A glutamate on a helix of the target, a bacterial DUF4145 domain-containing protein, sits between a hydrophobic patch and a cluster of other acidic residues. The binder facing it is an antibody Fv. All structures and outcomes here are computed rather than measured, so read every binding effect as a prediction.

Target: MLNQPSPDFSLIIKDNEKTAAQALSDGQFVQTYLLVHSLIEALLRHFLQISDEKNISFDKLIQKYRVYLDQMGYTIPTFLDELTQFNRRRNRIVHQLWRKGHSYTNLQAEPAARGAVIMYSLLIEWLETYDPAITQIGFRLDEGI

Starting design: VH: QVQLVQSGAEVKKPGSSVKVSCKASGGSVILLRLSWVRQAPGQGLEWMGSIYVVNNFTNYAQKFQGRVTITADESTSTAYMELSSLRSEDTAVYYCARRNRRRLPHWGQGTLVTVSS VL: DIQMTQSPSSVSASVGDRVTITCRASQGIGYFGNWYQQKPGKAPKLLIYAASNLYSGVPSRFSGSGSGTDFTLTISSLQPEDFATYYCQQSLFHSTFGQGTKVEIK

Here is the predicted structure of the unmutated complex.
């Protein structure tokens, strides 16, 4: 089912994707991780047809995704555990920023940032199973420029 | 566009290992994902595994789990496929291919590996 | 892994003939079946992706259809350059190829 988001939504996704790609290339791993976290939130909201004005947490978004999978009878991979750990690591990065500072946190965030980009790619491929048009508005980081 | 250039043909003895390289050039890809596919003489295509070059994240076909090791060097955009404990049945052309979403639009020229005593 | 079974294993055909090749997945793969053409001594070439989308530069005589477990490649009017081996591929999870279908001149 296709839902036509506002023009601003597509522009926001594309801006964030371009910025995340540049951040990763520049070694800005905290920035990469946080941008990818925002992109995954946007991806799930779009897939689940949840308004960008509805204030829900990322954890709540994961639970709505779980409900969707249960209703559709989906099997592995579900990404539920991966999304949960992804959100927990985002929280830990935010805590580490004030405890250890940006320079230290950024150095430590490299593996997480690289893994986030892969998770984003895998999630897009999986969601395409149910919405083949999902990449028409963005979510194309894995295709290159 | 994207070009994939593989290392040259190799002749190997049973029990040894082989390491084939695949260098990607052209195009700008933050998420280069390469797959390895082999083809024995007169036989079909057999997917072996894949790698995301950005962090060496790999997936292997069950048949090759334990014998194949795929690695990558992001700085040179080069992937490597190493197959150990070679047997005569491993004689094949080994291809690398770039995965673009859910398809393989770009293939290397292939590397013939011959396993004979 | 998801198995892909092609039929037939070979086809003898003349220029101008309509050729149909089928592929069956061992479980549902949505629309994520692809088709490749391979000529002797050459790497495979992508023809069709996501069941029915023609890859750039592929002649319109090639078409694909299907979803779920059953997929079809059709060549509407066979040309001399179309004598080759054709492979289906599932791209839903990991990857697996069918065993191939050789299209030969009659």
């Amino acid at each position: 089912m296709l839902n036509q988001p506002s023009p601003d939504f597509s522009l926001i996704i594309k801006d964030n994707e371009k910025t995340a790609a540049q951040a990763l290339s520049d070694g800005q791993f905290v920035q990469t991780y946080l941008l990818v976290h925002s992109l995954i939130e946007a991806l799930l909201r779009h897939f689940l047809q949840i308004s960008d004005e509805k204030n829900i947490s990322f954890d709540k978004l994961i639970q709505k995704y779980r409900v969707y999978l249960d209703q559709m009878g989906y099997t592995i991979p579900t990404f539920l555990d991966e999304l949960t750990q992804f959100n927990r690591r985002r929280n830990r990065i935010v805590h580490q920023l004030w405890r250890k500072g940006h320079s230290y946190t950024n150095l430590q965030a490299e593996p997480a940032a690289r893994g986030a980009v892969i998770m984003y790619s895998l999630l897009i491929e999986w969601l395409e199973t149910y919405d083949p048009a999902i990449t028409q508005i963005g979510f194309r980081l894995d295709e290159g420029i | 566009q994207v070009q994939l250039v593989q290392s040259g043909a190799e002749v190997k003895k049973p029990g040894s290992s082989v390491k084939v390289s695949c260098k990607a050039s052209g195009g700008s890809v933050i998420l280069l994902r390469l797959s390895w596919v082999r083809q024995a003489p007169g036989q079909g295509l057999e997917w072996m595994g894949s790698i995301y070059v950005v962090n060496n994240f790999t997936n292997y076909a069950q048949k090759f789990q334990g014998r194949v090791t795929i690695t990558a060097d992001e700085s040179t955009s080069t992937a490597y496929m190493e197959l150990s404990s070679l047997r005569s049945e491993d004689t094949a052309v080994y291809y690398c291919a770039r995965r673009n979403r859910r398809r393989l639009p770009h293939w290397g020229q292939g590397t013939l590996v011959t396993v004979s005593s | 892994d998801i198995q892909m079974t092609q039929s037939p294993s070979s086809v003898s055909a003349s220029v101008g003939d309509r050729v149909t090749i089928t592929c069956r997945a061992s479980q549902g793969i949505g629309y994520f079946g692809n088709w490749y053409q391979q000529k002797p001594g050459k790497a495979p070439k992508l023809l069709i992706y996501a069941a029915s989308n023609l890859y750039s530069g592929v002649p319109s005589r090639f078409s694909g259809s299907g979803s779920g477990t059953d997929f079809t490649l059709t060549i509407s009017s066979l040309q001399p350059e179309d004598f080759a081996t054709y492979y289906c591929q599932q791209s839903l999870f990991h990857s697996t190829f069918g065993q191939g279908t050789k299209v030969e001149i009659k």

Numbering is sequential along each chain. That glutamate, target Glu125, initially forms salt bridges with heavy-chain Arg33 and Arg99, while heavy-chain Leu31, Tyr52, Val54 and Asn55 gather around target Ile118. Each mutant is built from and compared with the baseline, the best design so far.

## Mutant 1

Is a mutant with heavy-chain Ile30 to Thr, Arg33 to Phe, Tyr52 to Glu and Phe57 to Ile worth pursuing?

Result: No, predicted binding is far worse, and no reliable pose emerges. Phe cannot keep Arg33's salt bridge to target Glu125, and Glu puts a charge where Tyr52 meets target Ile118 and Leu122. Either could hurt, but neither is tested alone.

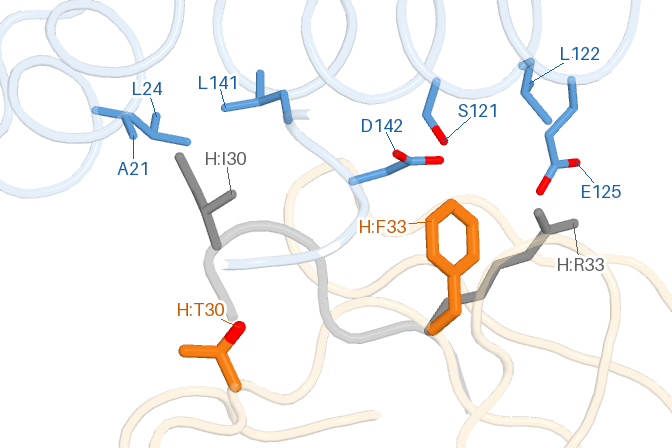
Heavy-chain Ile30 to Thr and Arg33 to Phe are overlaid on the baseline pose near target Leu24 and Glu125, with old side chains gray, new ones orange and target residues blue. Here and below, any dashes link polar atoms that lie close in one sampled model; the description keeps to bonds found in a majority of the models.

## Mutant 2

How do heavy-chain Arg98 to Tyr and Arg101 to Leu affect the thermodynamic favourability of binding?

Result: It is essentially unaffected in the model. Position 101 trades salt bridges with target Glu128 and Glu143 for nonpolar contact with Ile124, while still touching Thr135, which suggests those bridges are replaceable. Position 98 only grazes the target either way. The baseline stays.

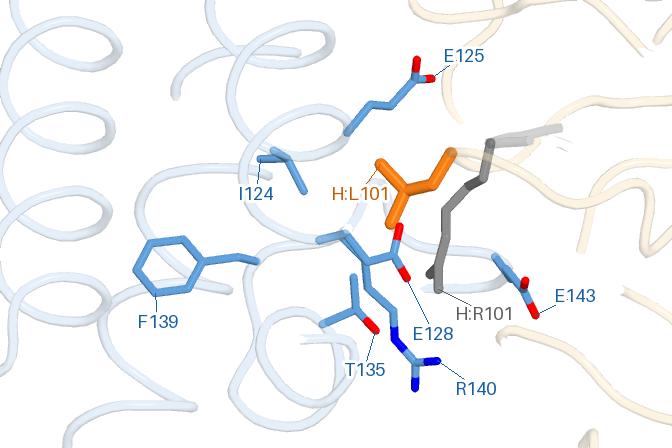
Heavy-chain Arg101 to Leu is shown with target Ile124, Glu128, Thr135 and Glu143.

## Mutant 3

Tighter or looser binding after heavy-chain Arg102 to Lys and light-chain Phe93 to Tyr?

Result: Neither, really, by prediction, so neither mutation is kept. Lys preserves the positive charge and, like Arg, lies against target Glu125 and makes a backbone hydrogen bond there. Light-chain position 93 has no consistent target contact before or after.

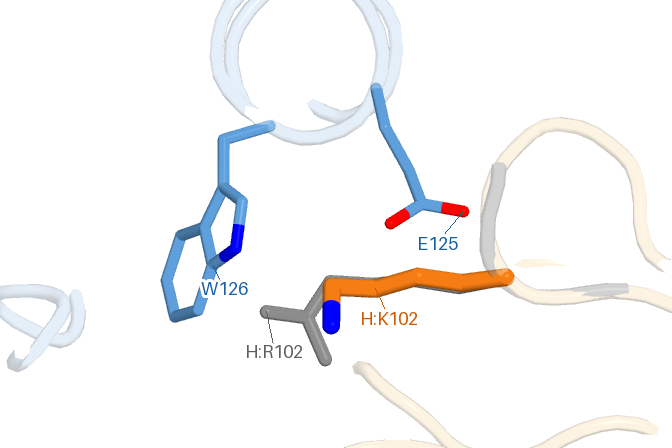
Heavy-chain Arg102 to Lys appears beside target Glu125 and Trp126, with the baseline overlaid on the new pose.

## Mutant 4

Should heavy-chain Arg33 to Asp, Tyr52 to Met, Arg98 to Tyr and Asn100 to His be considered a downgrade from the baseline?

Result: Yes, a large predicted downgrade, with no dependable pose. Asp replaces a salt-bridge partner of target Glu125 with a like charge. Repulsion is a plausible cause, though the other mutations may contribute.

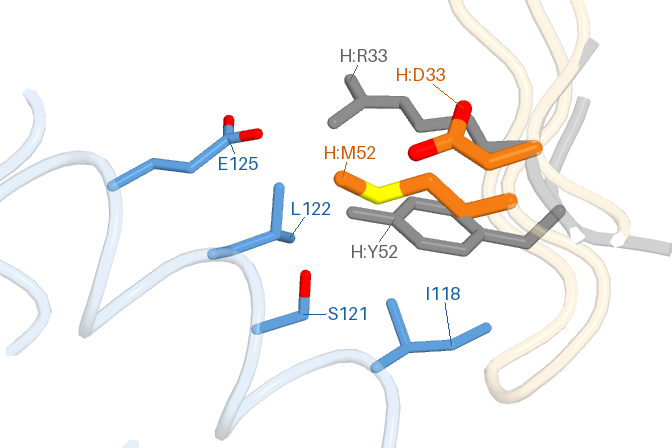
Heavy-chain Tyr52 to Met and Arg33 to Asp are overlaid on the baseline pose near target Ile118, Leu122 and Glu125.

## Mutant 5

How does binding shift, if at all, with heavy-chain Asn55 to Asp and Asn100 to His?

Result: Predicted binding shifts sharply downward, and the pose becomes uncertain. Asn55 rests on target Ile118, a hydrophobic neighbour that may suit a carboxylate poorly. Asn100 only brushes target Asp142 and Glu143, but a cost from His cannot be excluded.

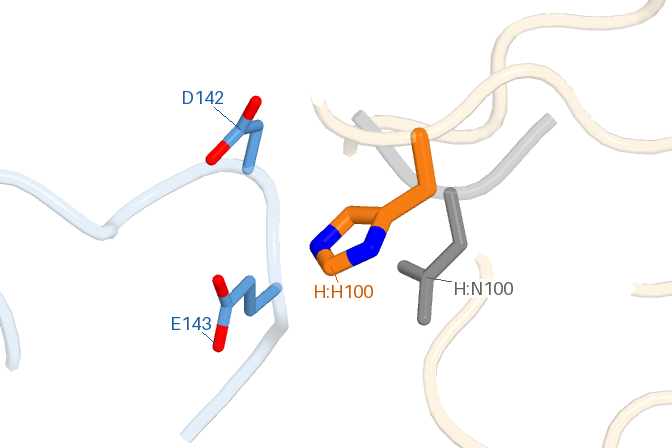
Heavy-chain Asn100 to His is shown with target Asp142 and Glu143.

## Mutant 6

With heavy-chain Arg99 to Tyr and Arg101 to His, plus light-chain Tyr31 to Trp and Phe32 to Gln, would binding suffer?

Result: Yes, it is predicted to suffer, and the binder cannot be placed reliably. The mutations remove arginines that pair with target Glu125, Glu128 and Glu143, along with the Phe32 ring lying against target Glu128 and Thr129. Their separate costs are unknown.

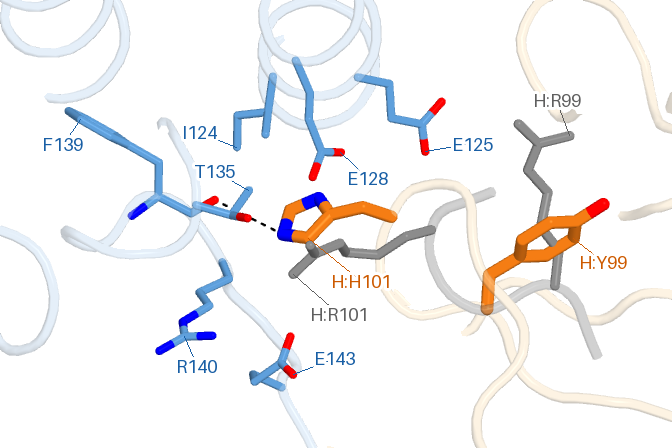
Heavy-chain Arg101 to His and Arg99 to Tyr are shown with target Glu125, Glu128 and Glu143.

## Mutant 7

Is it worth pursuing heavy-chain Val54 to Pro and Arg102 to Met with light-chain Leu92 to Phe and Phe93 to Met?

Result: No, computed binding is far worse, without a trustworthy pose. Val54 makes a backbone hydrogen bond with target Arg114, which proline might disturb by reshaping the loop. Met102 also removes a positive charge beside target Glu125. Both explanations remain inferences.

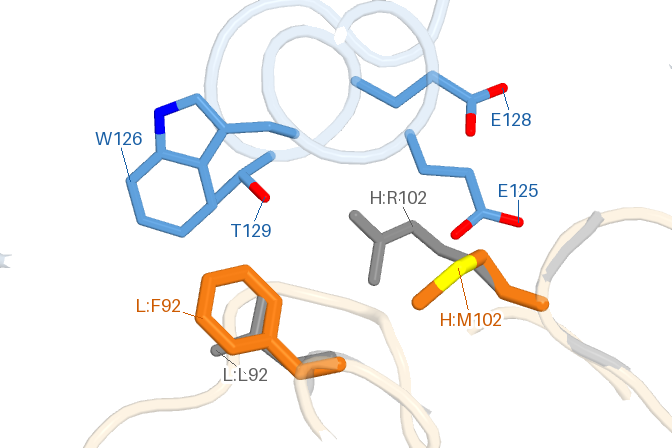
Heavy-chain Arg102 to Met and light-chain Leu92 to Phe are overlaid on the baseline pose near target Glu125 and Trp126.

## Mutant 8

What happens to the favourability of binding with heavy-chain Ser28 to Gly, Arg33 to Asn and Arg101 to Lys, plus light-chain Phe32 to Leu?

Result: It drops steeply in the model, leaving the pose unresolved. Lys101 retains a charge, but short, neutral Asn33 cannot form a salt bridge with target Glu125. Every replacement of Arg33 accompanies a large loss, although always alongside other mutations.

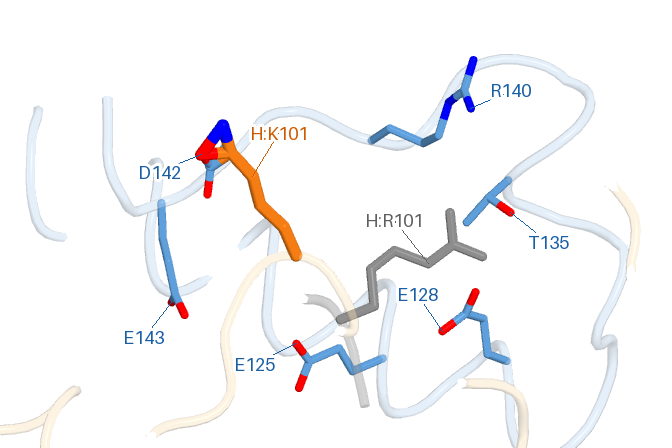
Heavy-chain Arg101 to Lys is shown with target Glu128, Thr135 and Glu143.

## Mutant 9

Is binding tighter or looser after heavy-chain Arg99 to Gly and light-chain Phe93 to Tyr?

Result: Looser, by prediction, with no settled pose. Tyr93 appears tolerated in mutant 3, so suspicion falls on Gly99, which removes a salt bridge to target Glu125 and may make the loop more flexible.

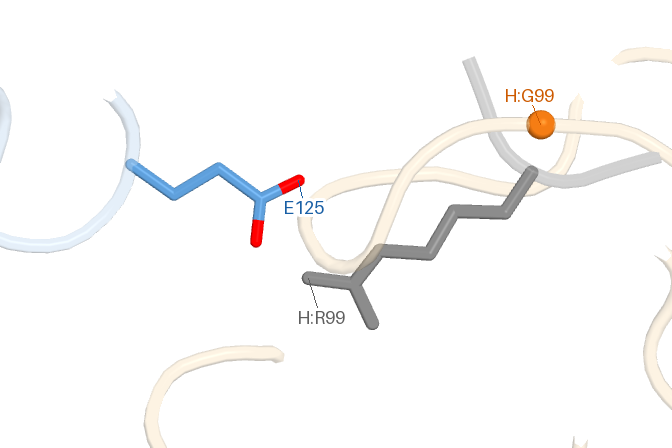
Heavy-chain Arg99 to Gly is overlaid on the baseline pose beside target Glu125.

## Mutant 10

Is heavy-chain Arg101 to Leu with light-chain Asn53 to Thr a downgrade from the baseline?

Result: No, a predicted upgrade, and both mutations enter the baseline. Leu101 nestles against target Ile124, Glu125 and Thr135. Despite its salt bridges, Arg101 sits near the like charge of target Arg140, so a neutral, hydrophobic side chain may fit better. Thr53 merely skims target Gln136. Since Leu101 brings no net gain in mutant 2, either Thr53 helps here or heavy-chain Tyr98 offsets a benefit there, or both.

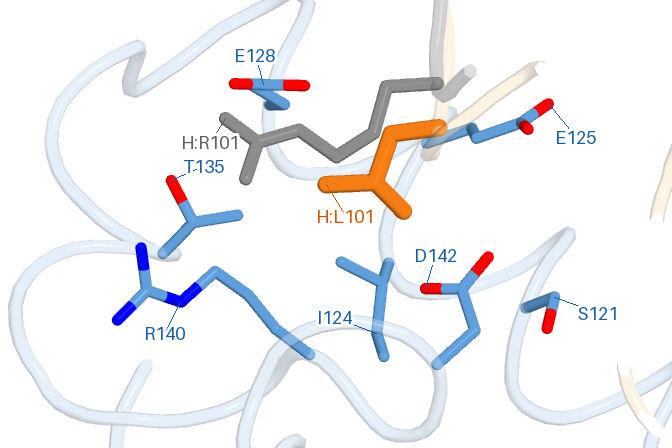
Heavy-chain Arg101 to Leu is shown with target Ile124, Glu125, Thr135 and Arg140.

## Mutant 11

Which way, if any, does binding shift with heavy-chain Phe57 to Ser and Asn100 to Tyr, plus light-chain Tyr31 to Arg and Leu92 to Phe?

Result: Modelled binding shifts upward, and all four mutations carry forward. Tyr100 keeps a hydrogen bond to target Glu143 and adds packing against Asp142 and Glu143. Light-chain position 31 exchanges contact with target Pro132 for a hydrogen bond to the Thr129 backbone. Phe92 reaches target Trp126, while Ser57 makes no lasting contact.

Heavy-chain Arg33 also gains a salt bridge to target Asp142, and heavy-chain Arg102 swaps its hydrogen bond to the target Glu125 backbone for a salt bridge. The new rings plausibly help by covering more surface, but no single mutation can take the credit.

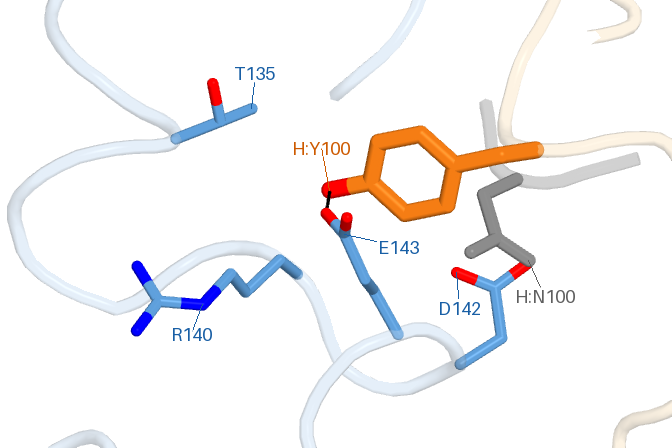
Heavy-chain Asn100 to Tyr is shown with target Arg140, Asp142 and Glu143.

## Mutant 12

If light-chain Gly30 to Pro and Gly33 to Leu were made, would binding suffer?

Result: No, it is predicted to improve, and both join the baseline. Pro30 rests against target Trp126, where Gly makes no stable contact. Leu33 does not engage the target, though replacing either glycine may steady the loop. Elsewhere, heavy-chain Tyr100 gains a hydrogen bond to the target Arg140 backbone, and light-chain Thr53 meets target Pro132.

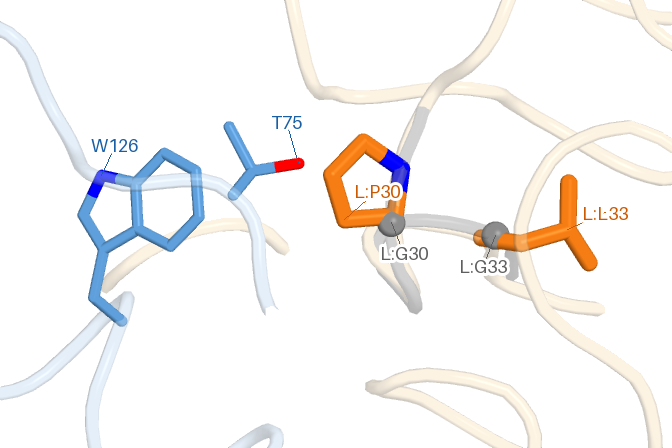
Light-chain Gly30 to Pro and Gly33 to Leu are shown with target Thr75 and Trp126.

## Mutant 13

Is heavy-chain Val29 to Phe with light-chain Ser91 to Thr worth pursuing?

Result: Not for predicted binding, which is about unchanged, so the baseline stays. Neither position holds a target contact before or after. The hydrogen bond from heavy-chain Tyr100 to target Arg140 and the contact of light-chain Phe32 with target Glu125 disappear without evident cost.

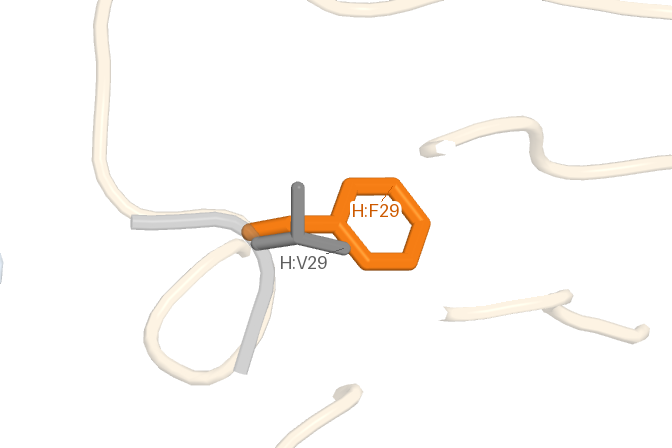
Heavy-chain Val29 to Phe is shown with no target residue near enough to draw.

## Mutant 14

How is the favourability of binding affected by heavy-chain Arg98 to Phe and light-chain Tyr49 to Gln?

Result: It goes down in the model, and neither mutation is kept. Phe98 gains contact with target Ile145, but heavy-chain Tyr100 loses its packing and hydrogen bond with target Arg140. Arg98 and framework Tyr49 hardly reach the target, so they may instead support the binding loops.

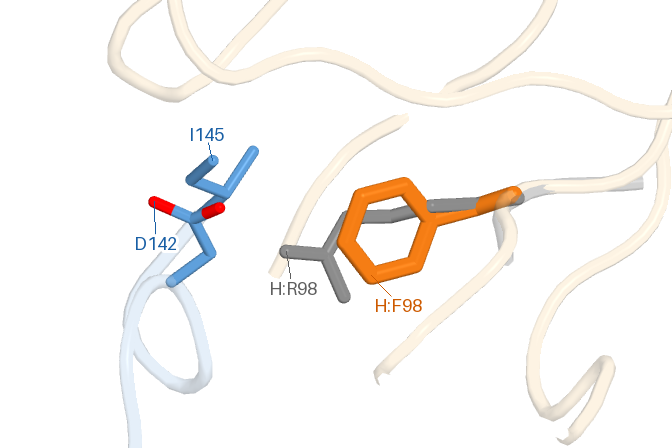
Heavy-chain Arg98 to Phe is shown with target Asp142 and Ile145.

## The design and its site

Mutant 12 is the overall best, with a confidently modelled interface and far better predicted binding than the start. It carries heavy-chain Phe57 to Ser, Asn100 to Tyr and Arg101 to Leu, plus light-chain Gly30 to Pro, Tyr31 to Arg, Gly33 to Leu, Asn53 to Thr and Leu92 to Phe.

Final design: VH: QVQLVQSGAEVKKPGSSVKVSCKASGGSVILLRLSWVRQAPGQGLEWMGSIYVVNNSTNYAQKFQGRVTITADESTSTAYMELSSLRSEDTAVYYCARRYLRRLPHWGQGTLVTVSS VL: DIQMTQSPSSVSASVGDRVTITCRASQGIPRFLNWYQQKPGKAPKLLIYAASTLYSGVPSRFSGSGSGTDFTLTISSLQPEDFATYYCQQSFFHSTFGQGTKVEIK

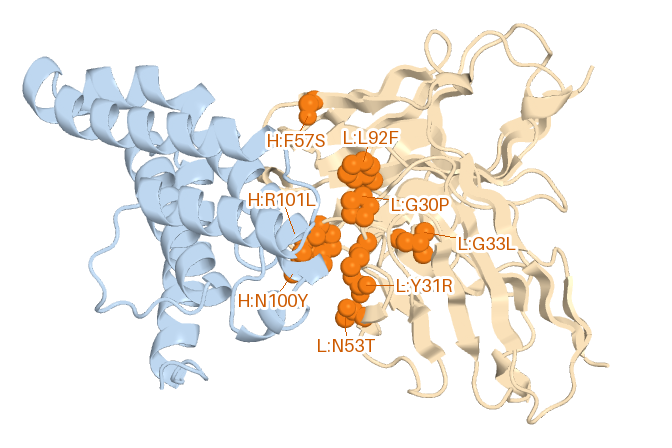
The final complex shows the target in pale blue and the binder in pale orange, with side chains that differ from the start as orange spheres.

The predictions favour a positive centre with packing on either side. Heavy-chain Arg33, Arg99 and Arg102 pair with target Glu125, and heavy-chain Arg103 with target Glu128. Uncharged heavy-chain Tyr52, Val54 and Asn55 cover target Ile118. On the same chain, hydrophobic Leu101 suits target Ile124, and aromatic Tyr100 suits target Arg140 and Asp142. The rings of light-chain Pro30, Phe32 and Phe92 surround target Trp126, while light-chain Arg31 donates a hydrogen bond to the target Thr129 backbone.

Although the mutations are tested only in groups, the predictions argue against removing heavy-chain Arg33 or Arg99, placing acids or proline against the target's Ile118 patch, or assuming that residues with little target contact are free to change.